Student: The target is a thioredoxin-dependent peroxiredoxin, a peroxide-reducing enzyme, from the Asgard archaea.

Target sequence: MSGGLQTGSKAPDFTLLEAPGKSITLSKELEKGPVVLVFYPADFSSTCQEELCTFRDAIATYNKLGANVFGISVDGIFSHAEFKKKNNLQFPLLSDWEKKTIHDYDIVLPDLAGMKEVAKRSVFVIGQDEVIKYAWVSDNPGKLPPFDKVKKAVEELSK

Starting minibinder: QSEREKRLLRELERFVELAVERMKAAKTEAEYYQAAHEAERIYQEFYSKSPESMKEPIDEYAQRVYAELEARSQ

The two are predicted to dock like this:
């Protein structure tokens, strides 16, 4: 097992900063529709860029299915701003600066090239009932999520 | 605001001003992002450890660094 919360678990709530003075609370977002949480280890790595750009290219599809996508890493909001702009990302990146959320989701990667306690690459699809409907967690920072399975999980919620 | 809060805001303003000055004076992207990263660390420390009454003023100062980042990406 790569760790991480499993399908059927209640998704831990959080309030994380997107930008100065702008925070996102998971439970409030779930009132609007399903949520896709995309956890990644660090801004500006090539694998993280490829992953988030793939979600960027699919964002209209997720939004048409009623789901909102949020990227999460332990990087700060200034780093996220540059990362979003460099890659033209059109969905929020949330800062787990205090690292509480990666612990709550059981996805802590203890060390990545000297960076202590970053997020394992993972995807959680969460329903409006606050239950995890799909979970993918990887111990390998270089492994991309199965994008087709993530999309299918969201499609199942829209039915 | 209390005298303690006013001192904290002045300290934060000084750190933010230095960070913006270093970002504007940077000759390489590495220097630029090092200055922005230091500003980020200070902002996050102040934000997470400050009482609720301080969060809006802290965010106002953070927006000055954020604006510099937006301007450079042009």
């Amino acid at each position: 097992m790569s760790g991480g919360l499993q399908t059927g678990s209640k998704a831990p709530d959080f309030t994380l900063l997107e930008a100065p003075g702008k925070s996102i609370t998971l439970s409030k977002e779930l009132e609007k529709g399903p949520v896709v949480l995309v956890f990644y280890p660090a801004d500006f790595s090539s694998t993280c860029q490829e992953e988030l750009c793939t979600f960027r290219d699919a964002i209209a599809t997720y939004n048409k299915l009623g789901a909102n996508v949020f990227g999460i890493s332990v990087d700060g909001i200034f780093s996220h701003a540059e990362f979003k702009k460099k890659n033209n990302l059109q969905f929020p990146l949330l800062s787990d600066w205090e690292k509480k959320t990666i612990h709550d989701y059981d996805i802590v990667l203890p060390d990545l090239a000297g960076m202590k306690e970053v997020a394992k690459r993972s995807v959680f699809v969460i329903g409006q009932d606050e239950v995890i409907k799909y979970a993918w967690v990887s111990d390998n920072p270089g492994k991309l999520p199965p994008f087709d399975k993530v999309k299918k999980a969201v499609e199942e919620l829209s039915k | 605001q209390s005298e303690r809060e006013k001192r904290l805001l002045r300290e934060l303003e000084r750190f933010v001003e230095l960070a913006v000055e270093r970002m504007k004076a940077a000759k390489t992207e590495a220097e630029y992002y090092q200055a922005a990263h230091e500003a980020e660390r200070i902002y996050q420390e102040f934000y997470s450890k400050s009482p609720e009454s301080m969060k809006e003023p802290i965010d106002e100062y953070a927006q000055r660094v954020y604006a510099e980042l937006e301007a450079r990406s042009q």

Where is the site?

Tutor: It centres on a target helix bearing Ile77, Phe78 and Glu82, flanked by Pro20 and Trp97. Every structure and outcome here is computed, by comparing modelled interfaces, rather than measured.

Student: Could A62W + Q63R boost binding?

Tutor: No, predicted binding falls sharply. Both original residues rest on target Pro20, and the variant has no reliable placement. Tryptophan may crowd that spot, but the substitutions aren't separated.

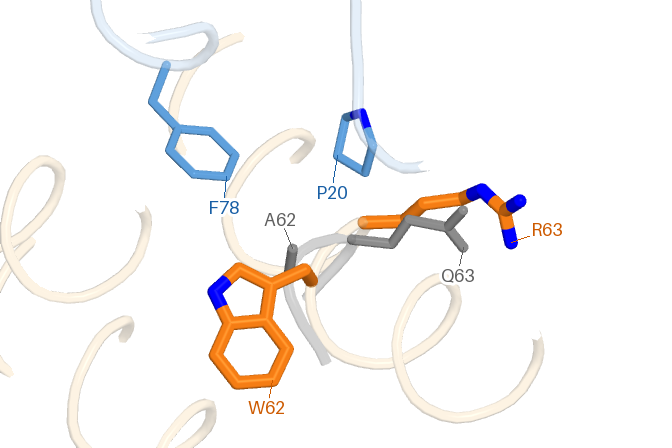
A62W + Q63R near Pro20 and Phe78, with old side chains gray, new ones orange and target residues blue. These views use one predicted model apiece and draw its polar contacts as dashes; the discussion ignores those that don't recur across predictions.

Student: What consequence does L69H have?

Tutor: Predicted binding weakens. Binder Leu69 lies against target Phe78 and Glu82; with histidine, the docking is uncertain. A polar ring probably suits Phe78 less well.

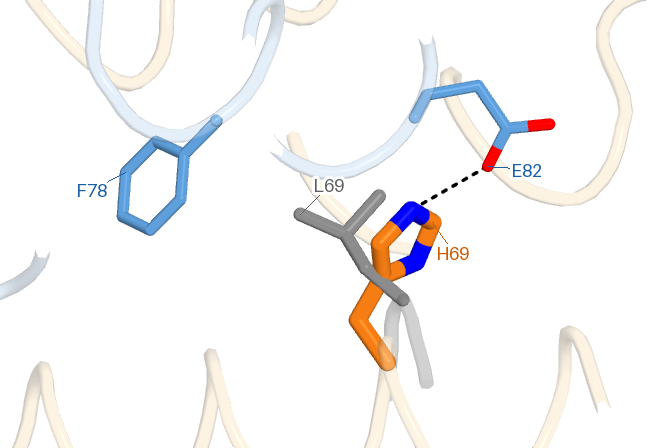
L69H near Phe78 and Glu82.

Student: Is E40L + Y43P good or bad news?

Tutor: Bad, the model says, with no dependable pose. Binder Glu40 hydrogen-bonds to the target backbone from Ile77 to Ser79, which leucine's side chain cannot do. Binder Tyr43 covers Leu17, Ile77 and Phe78, and proline may disrupt its helix.

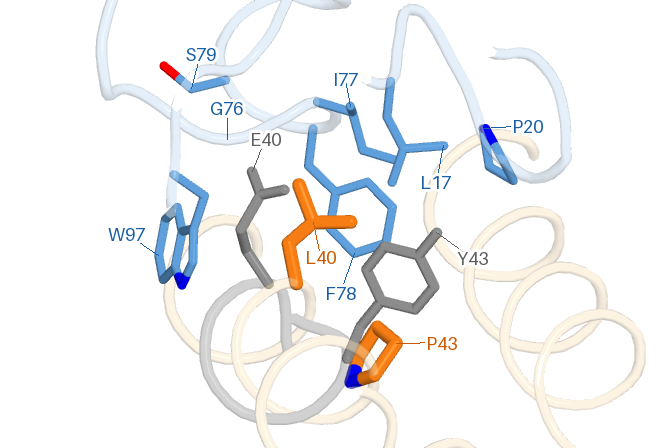
E40L + Y43P, overlaid on the earlier pose, near Ile77, Phe78 and Ser79.

Student: Identify the impact of Y33F + Y43N.

Tutor: Predicted strength decreases, and the placement is unclear. Phenylalanine lacks the hydroxyl for bonding to target Glu82, while asparagine offers little hydrophobic cover for Ile77 and Phe78. Either could matter.

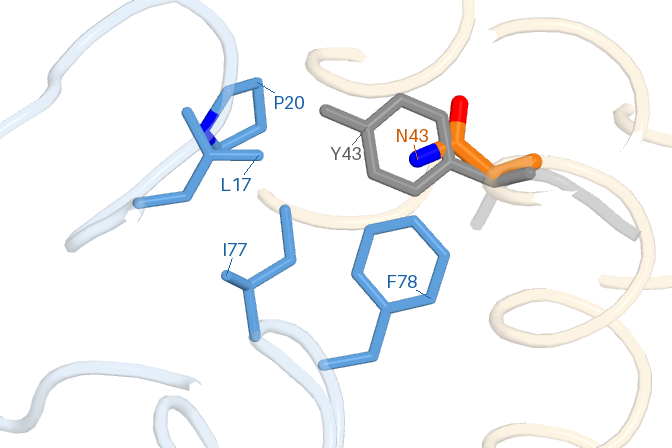
Y43N near Leu17, Ile77 and Phe78.

Student: Could Q63M strengthen binding?

Tutor: Yes, greatly in the prediction, so this becomes the working design. Like glutamine, methionine touches target Pro20, but being nonpolar it probably suits that ring better. Elsewhere, binder Tyr33 leaves Glu82, Glu29 and Tyr32 reach target Phe44, and Tyr32 bonds to Phe78's backbone.

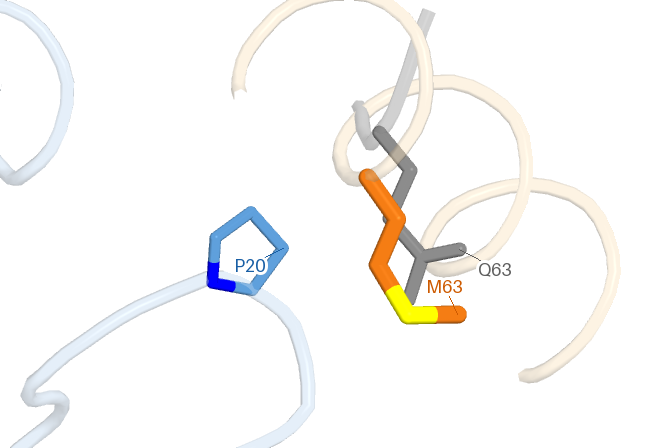
Q63M beside Pro20.

Student: What does Y32Q + A62Q do?

Tutor: Predicted binding becomes much weaker. Binder Gln32 only grazes Phe44 and Glu82, losing tyrosine's backbone bond. Gln62 reaches beyond Pro20 to Ile77 and Phe78, but binder Glu40 and Tyr43 lose Ile77, suggesting crowding.

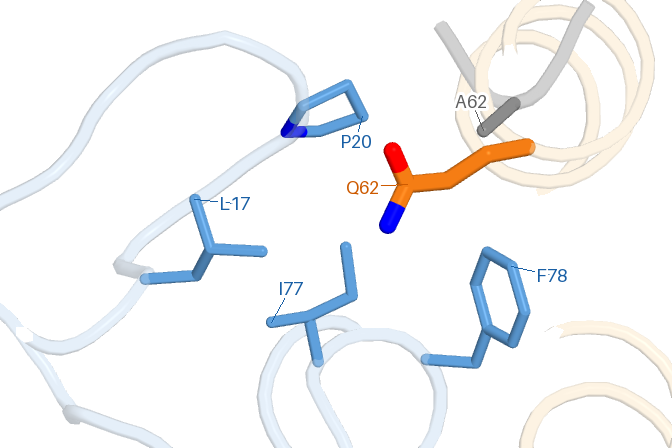
A62Q near Pro20, Ile77 and Phe78.

Student: What's the news on E29R + A36S + E40R?

Tutor: Bad for predicted binding. On the binder, Arg29 forfeits a salt bridge to target Lys86, Ser36 loses alanine's contact with Phe78, and Arg40 loses the backbone bonds. Those probably need an acceptor such as glutamate.

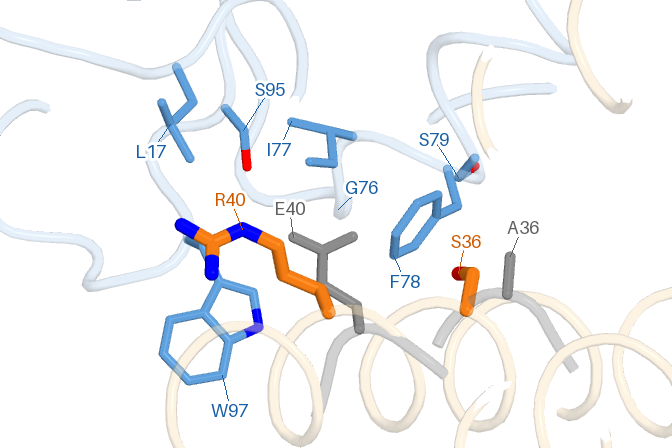
E40R and A36S near Ile77, Phe78, Ser79 and Trp97.

Student: What is the impact of Y33R?

Tutor: Computed strength decreases. In the working design, Tyr33 lies against target Asp43, Phe44 and Asp75, hydrogen-bonding to Asp75. Arginine holds no lasting contact despite those acids, so the ring's fit seems to matter more than charge.

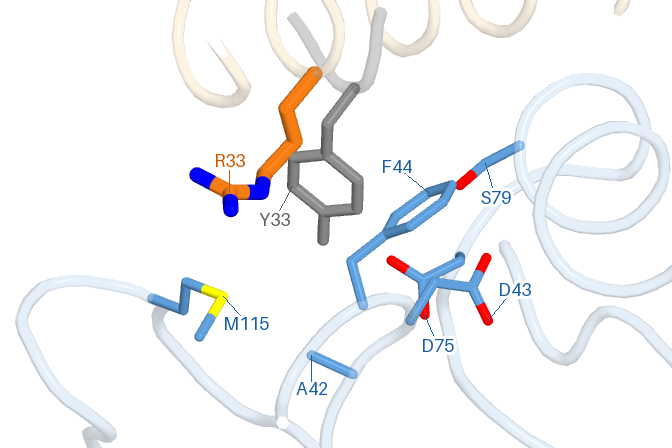
Y33R near Asp43, Phe44 and Asp75.

Student: Could M23F + A39P + L69G boost binding?

Tutor: No, a steep drop is predicted. All three original residues touch target Phe78; afterwards only position 39 does, with Phe23 meeting Glu82 instead. Proline and glycine may also destabilize the binder's helices.

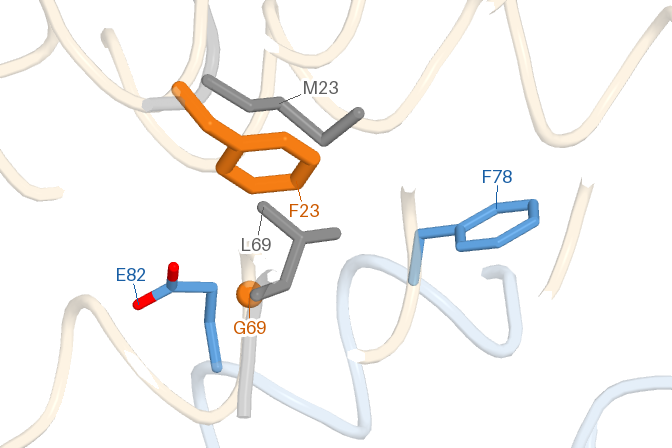
M23F and L69G near Phe78 and Glu82.

Student: What follows from Y43L + M63F + E70M?

Tutor: Far weaker predicted binding, without a trustworthy pose. The originals touch target Ile77 and Phe78, Pro20, and Lys85 respectively. All the replacements are hydrophobic, so that property alone seems insufficient.

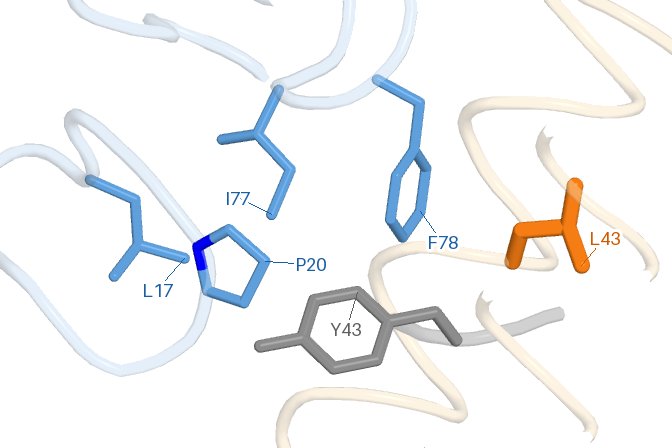
Y43L near Leu17, Ile77 and Phe78.

Student: Is A39I good news or bad?

Tutor: Bad, by prediction. Isoleucine touches target Phe78 as alanine does, but binder Tyr32 and Tyr33 lose their hydrogen bonds to Phe78 and Asp75. The branched side chain may nudge their helix out of position.

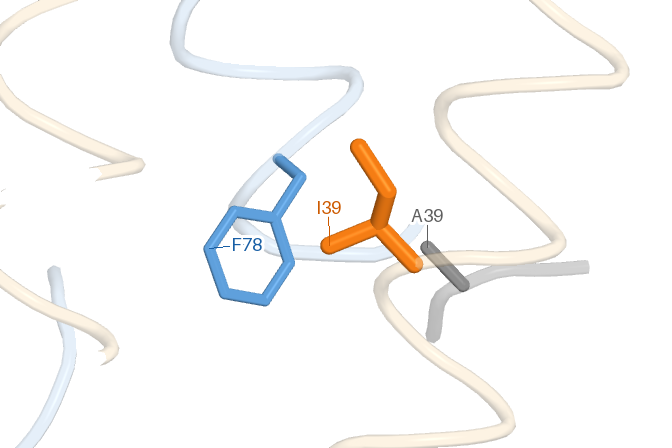
A39I beside Phe78.

Student: Identify the effect of D59H.

Tutor: Predicted strength decreases greatly. Aspartate brushes target Pro20 and Gly21; histidine settles against Gly21, while binder Glu40 loses contact with Ile77. These small changes don't explain so large a drop.

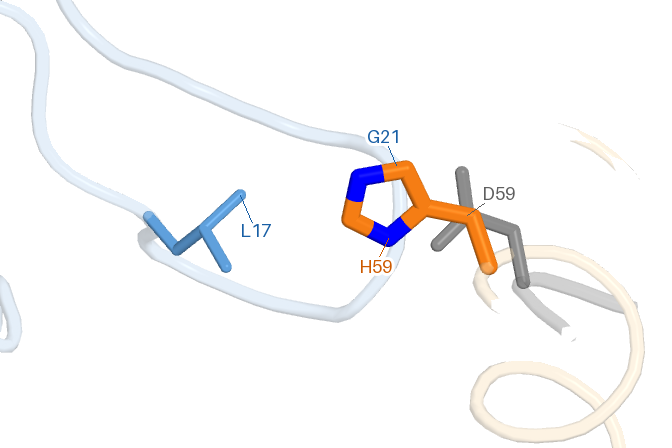
D59H near Leu17 and Gly21.

Student: Could H37I + Y66K improve binding?

Tutor: No, predicted binding is far weaker and the docking unresolved. Binder His37 leans on Trp97, and Tyr66 on Ala19, Pro20, Ile77 and Ala81. Lysine's charge probably suits that nonpolar patch poorly, though His37's loss may contribute.

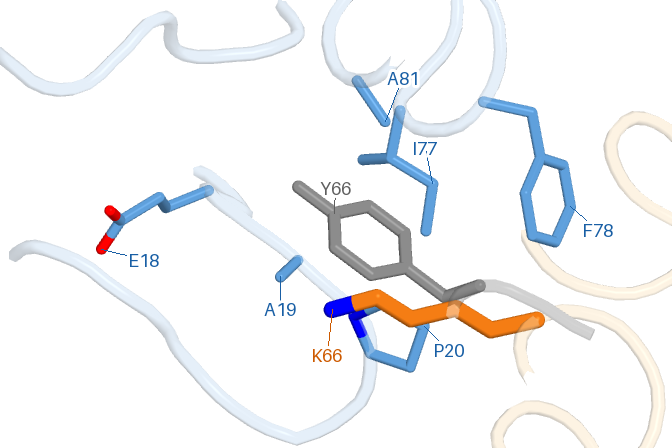
Y66K near Ala19, Pro20, Ile77 and Ala81.

Student: What consequence does Q44R + Y66F + Q74N have?

Tutor: Predicted binding becomes stronger, giving a new working design. Binder Arg44 keeps glutamine's contact with Trp97 and adds a hydrogen bond to Ser95. Phe66 retains tyrosine's contacts and adds Phe78. Asn74 skims Glu82 and Lys85, where glutamine held nothing steady. No substitution can take sole credit.

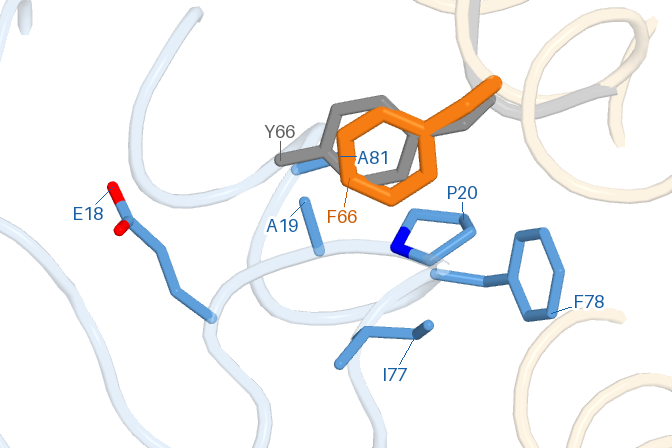
Y66F near Pro20, Ile77, Phe78 and Ala81.

Student: Good or bad news for Y33R + E60D + E70K?

Tutor: Bad, computationally. Binder Arg33 keeps Phe44 but loses both target aspartates. Position 60 has no stable contact either way, and Lys70 loses a backbone bond to target Lys85, placing like charges nearby.

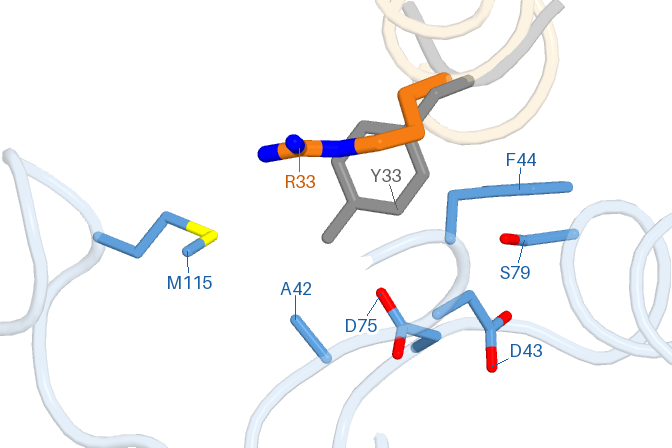
Y33R near Asp43, Phe44 and Asp75.

Student: What impact does A39I + S48A + A62G have?

Tutor: Modelled strength decreases. Binder Ile39 presses closer to Phe78, and Tyr32 again loses its backbone bond, as with A39I alone. Gly62 loosens contact with Pro20, and position 48 stays uninvolved.

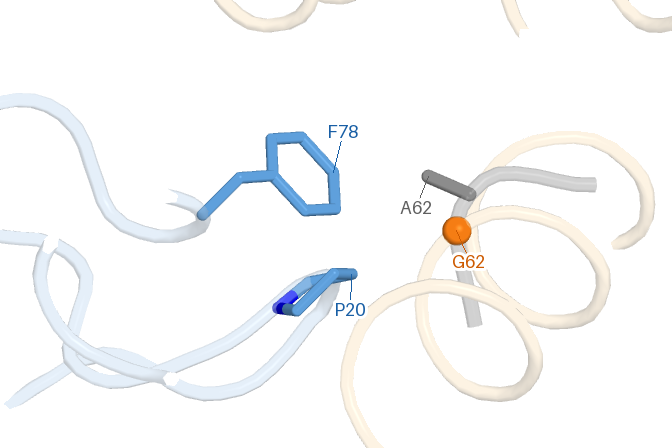
A62G near Pro20 and Phe78.

Student: Could R44S + R72Q + S73T boost binding?

Tutor: No, a large loss is predicted. Binder Ser44 hydrogen-bonds to Trp97 but gives up arginine's packing and its Ser95 bond. Gln72 loses the salt bridge to Glu82, and binder Glu40 loses a backbone bond. Thr73's new bond to Lys85 apparently cannot compensate.

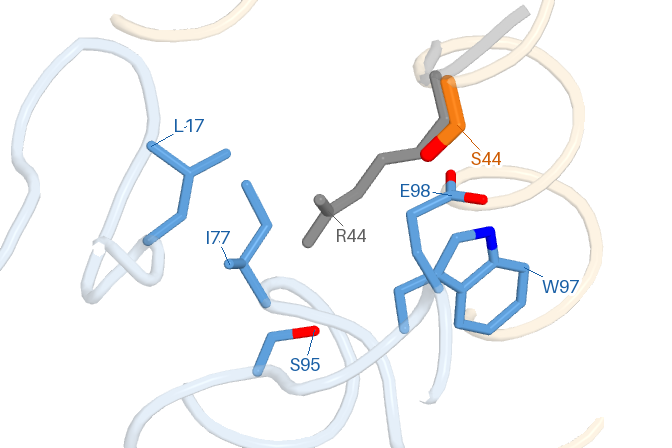
R44S near Ser95 and Trp97.

Student: What does Y32L + A62G do to binding?

Tutor: It strengthens in the prediction, and both substitutions are kept. Binder Leu32 holds Phe44 and Glu82 without tyrosine's backbone bond, while Gly62 only brushes Pro20 and Phe78. Binder Phe15 now reaches Phe78, and Tyr33 reaches Met115. Smaller side chains may let the binder resettle, but neither is tested alone.

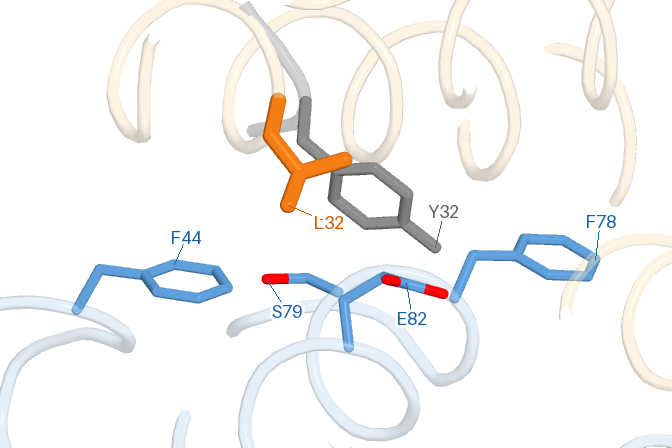
Y32L near Phe44, Phe78 and Glu82.

Student: Which design is best overall?

Tutor: That one, carrying Y32L + Q44R + A62G + Q63M + Y66F + Q74N. Its modelled interface is confident, and its predicted binding far exceeds the start's.

Final sequence: QSEREKRLLRELERFVELAVERMKAAKTEAELYQAAHEAERIYREFYSKSPESMKEPIDEYGMRVFAELEARSN

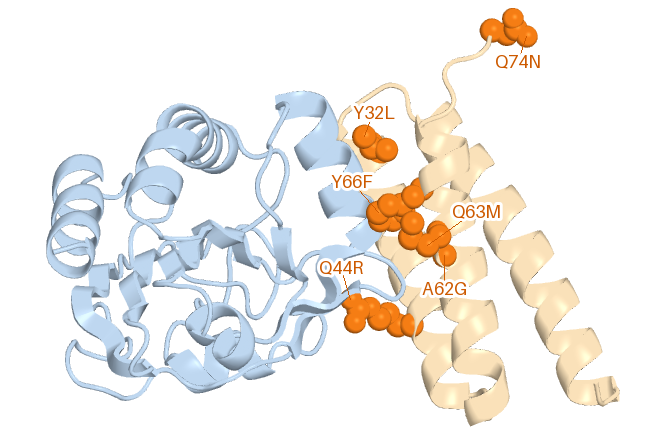
The final complex, target pale blue and binder pale orange, with changed side chains as orange spheres.

Student: So what does this target want from a binder?

Tutor: The predictions favor nonpolar cover over target Pro20, Ile77 and Phe78, supplied by binder Phe15, Met23, Tyr43, Met63, Val65 and Phe66. Met63 is the one gain traced to a single substitution.

They also favor precise polar partners: binder Glu40 for the backbone of Ile77 and Phe78, Tyr33 for Asp75, Glu29 for Lys86, and Arg44 for Ser95, alongside Trp97. Leucine suits position 32 beside target Phe44, and small residues suit 39 and 62.

They disfavor arginine at 33, isoleucine at 39 and histidine at 59 or 69. On evidence from combined substitutions, also avoid helix prolines, bulk at 62, lysine at 66, and replacing Glu40 or Tyr43.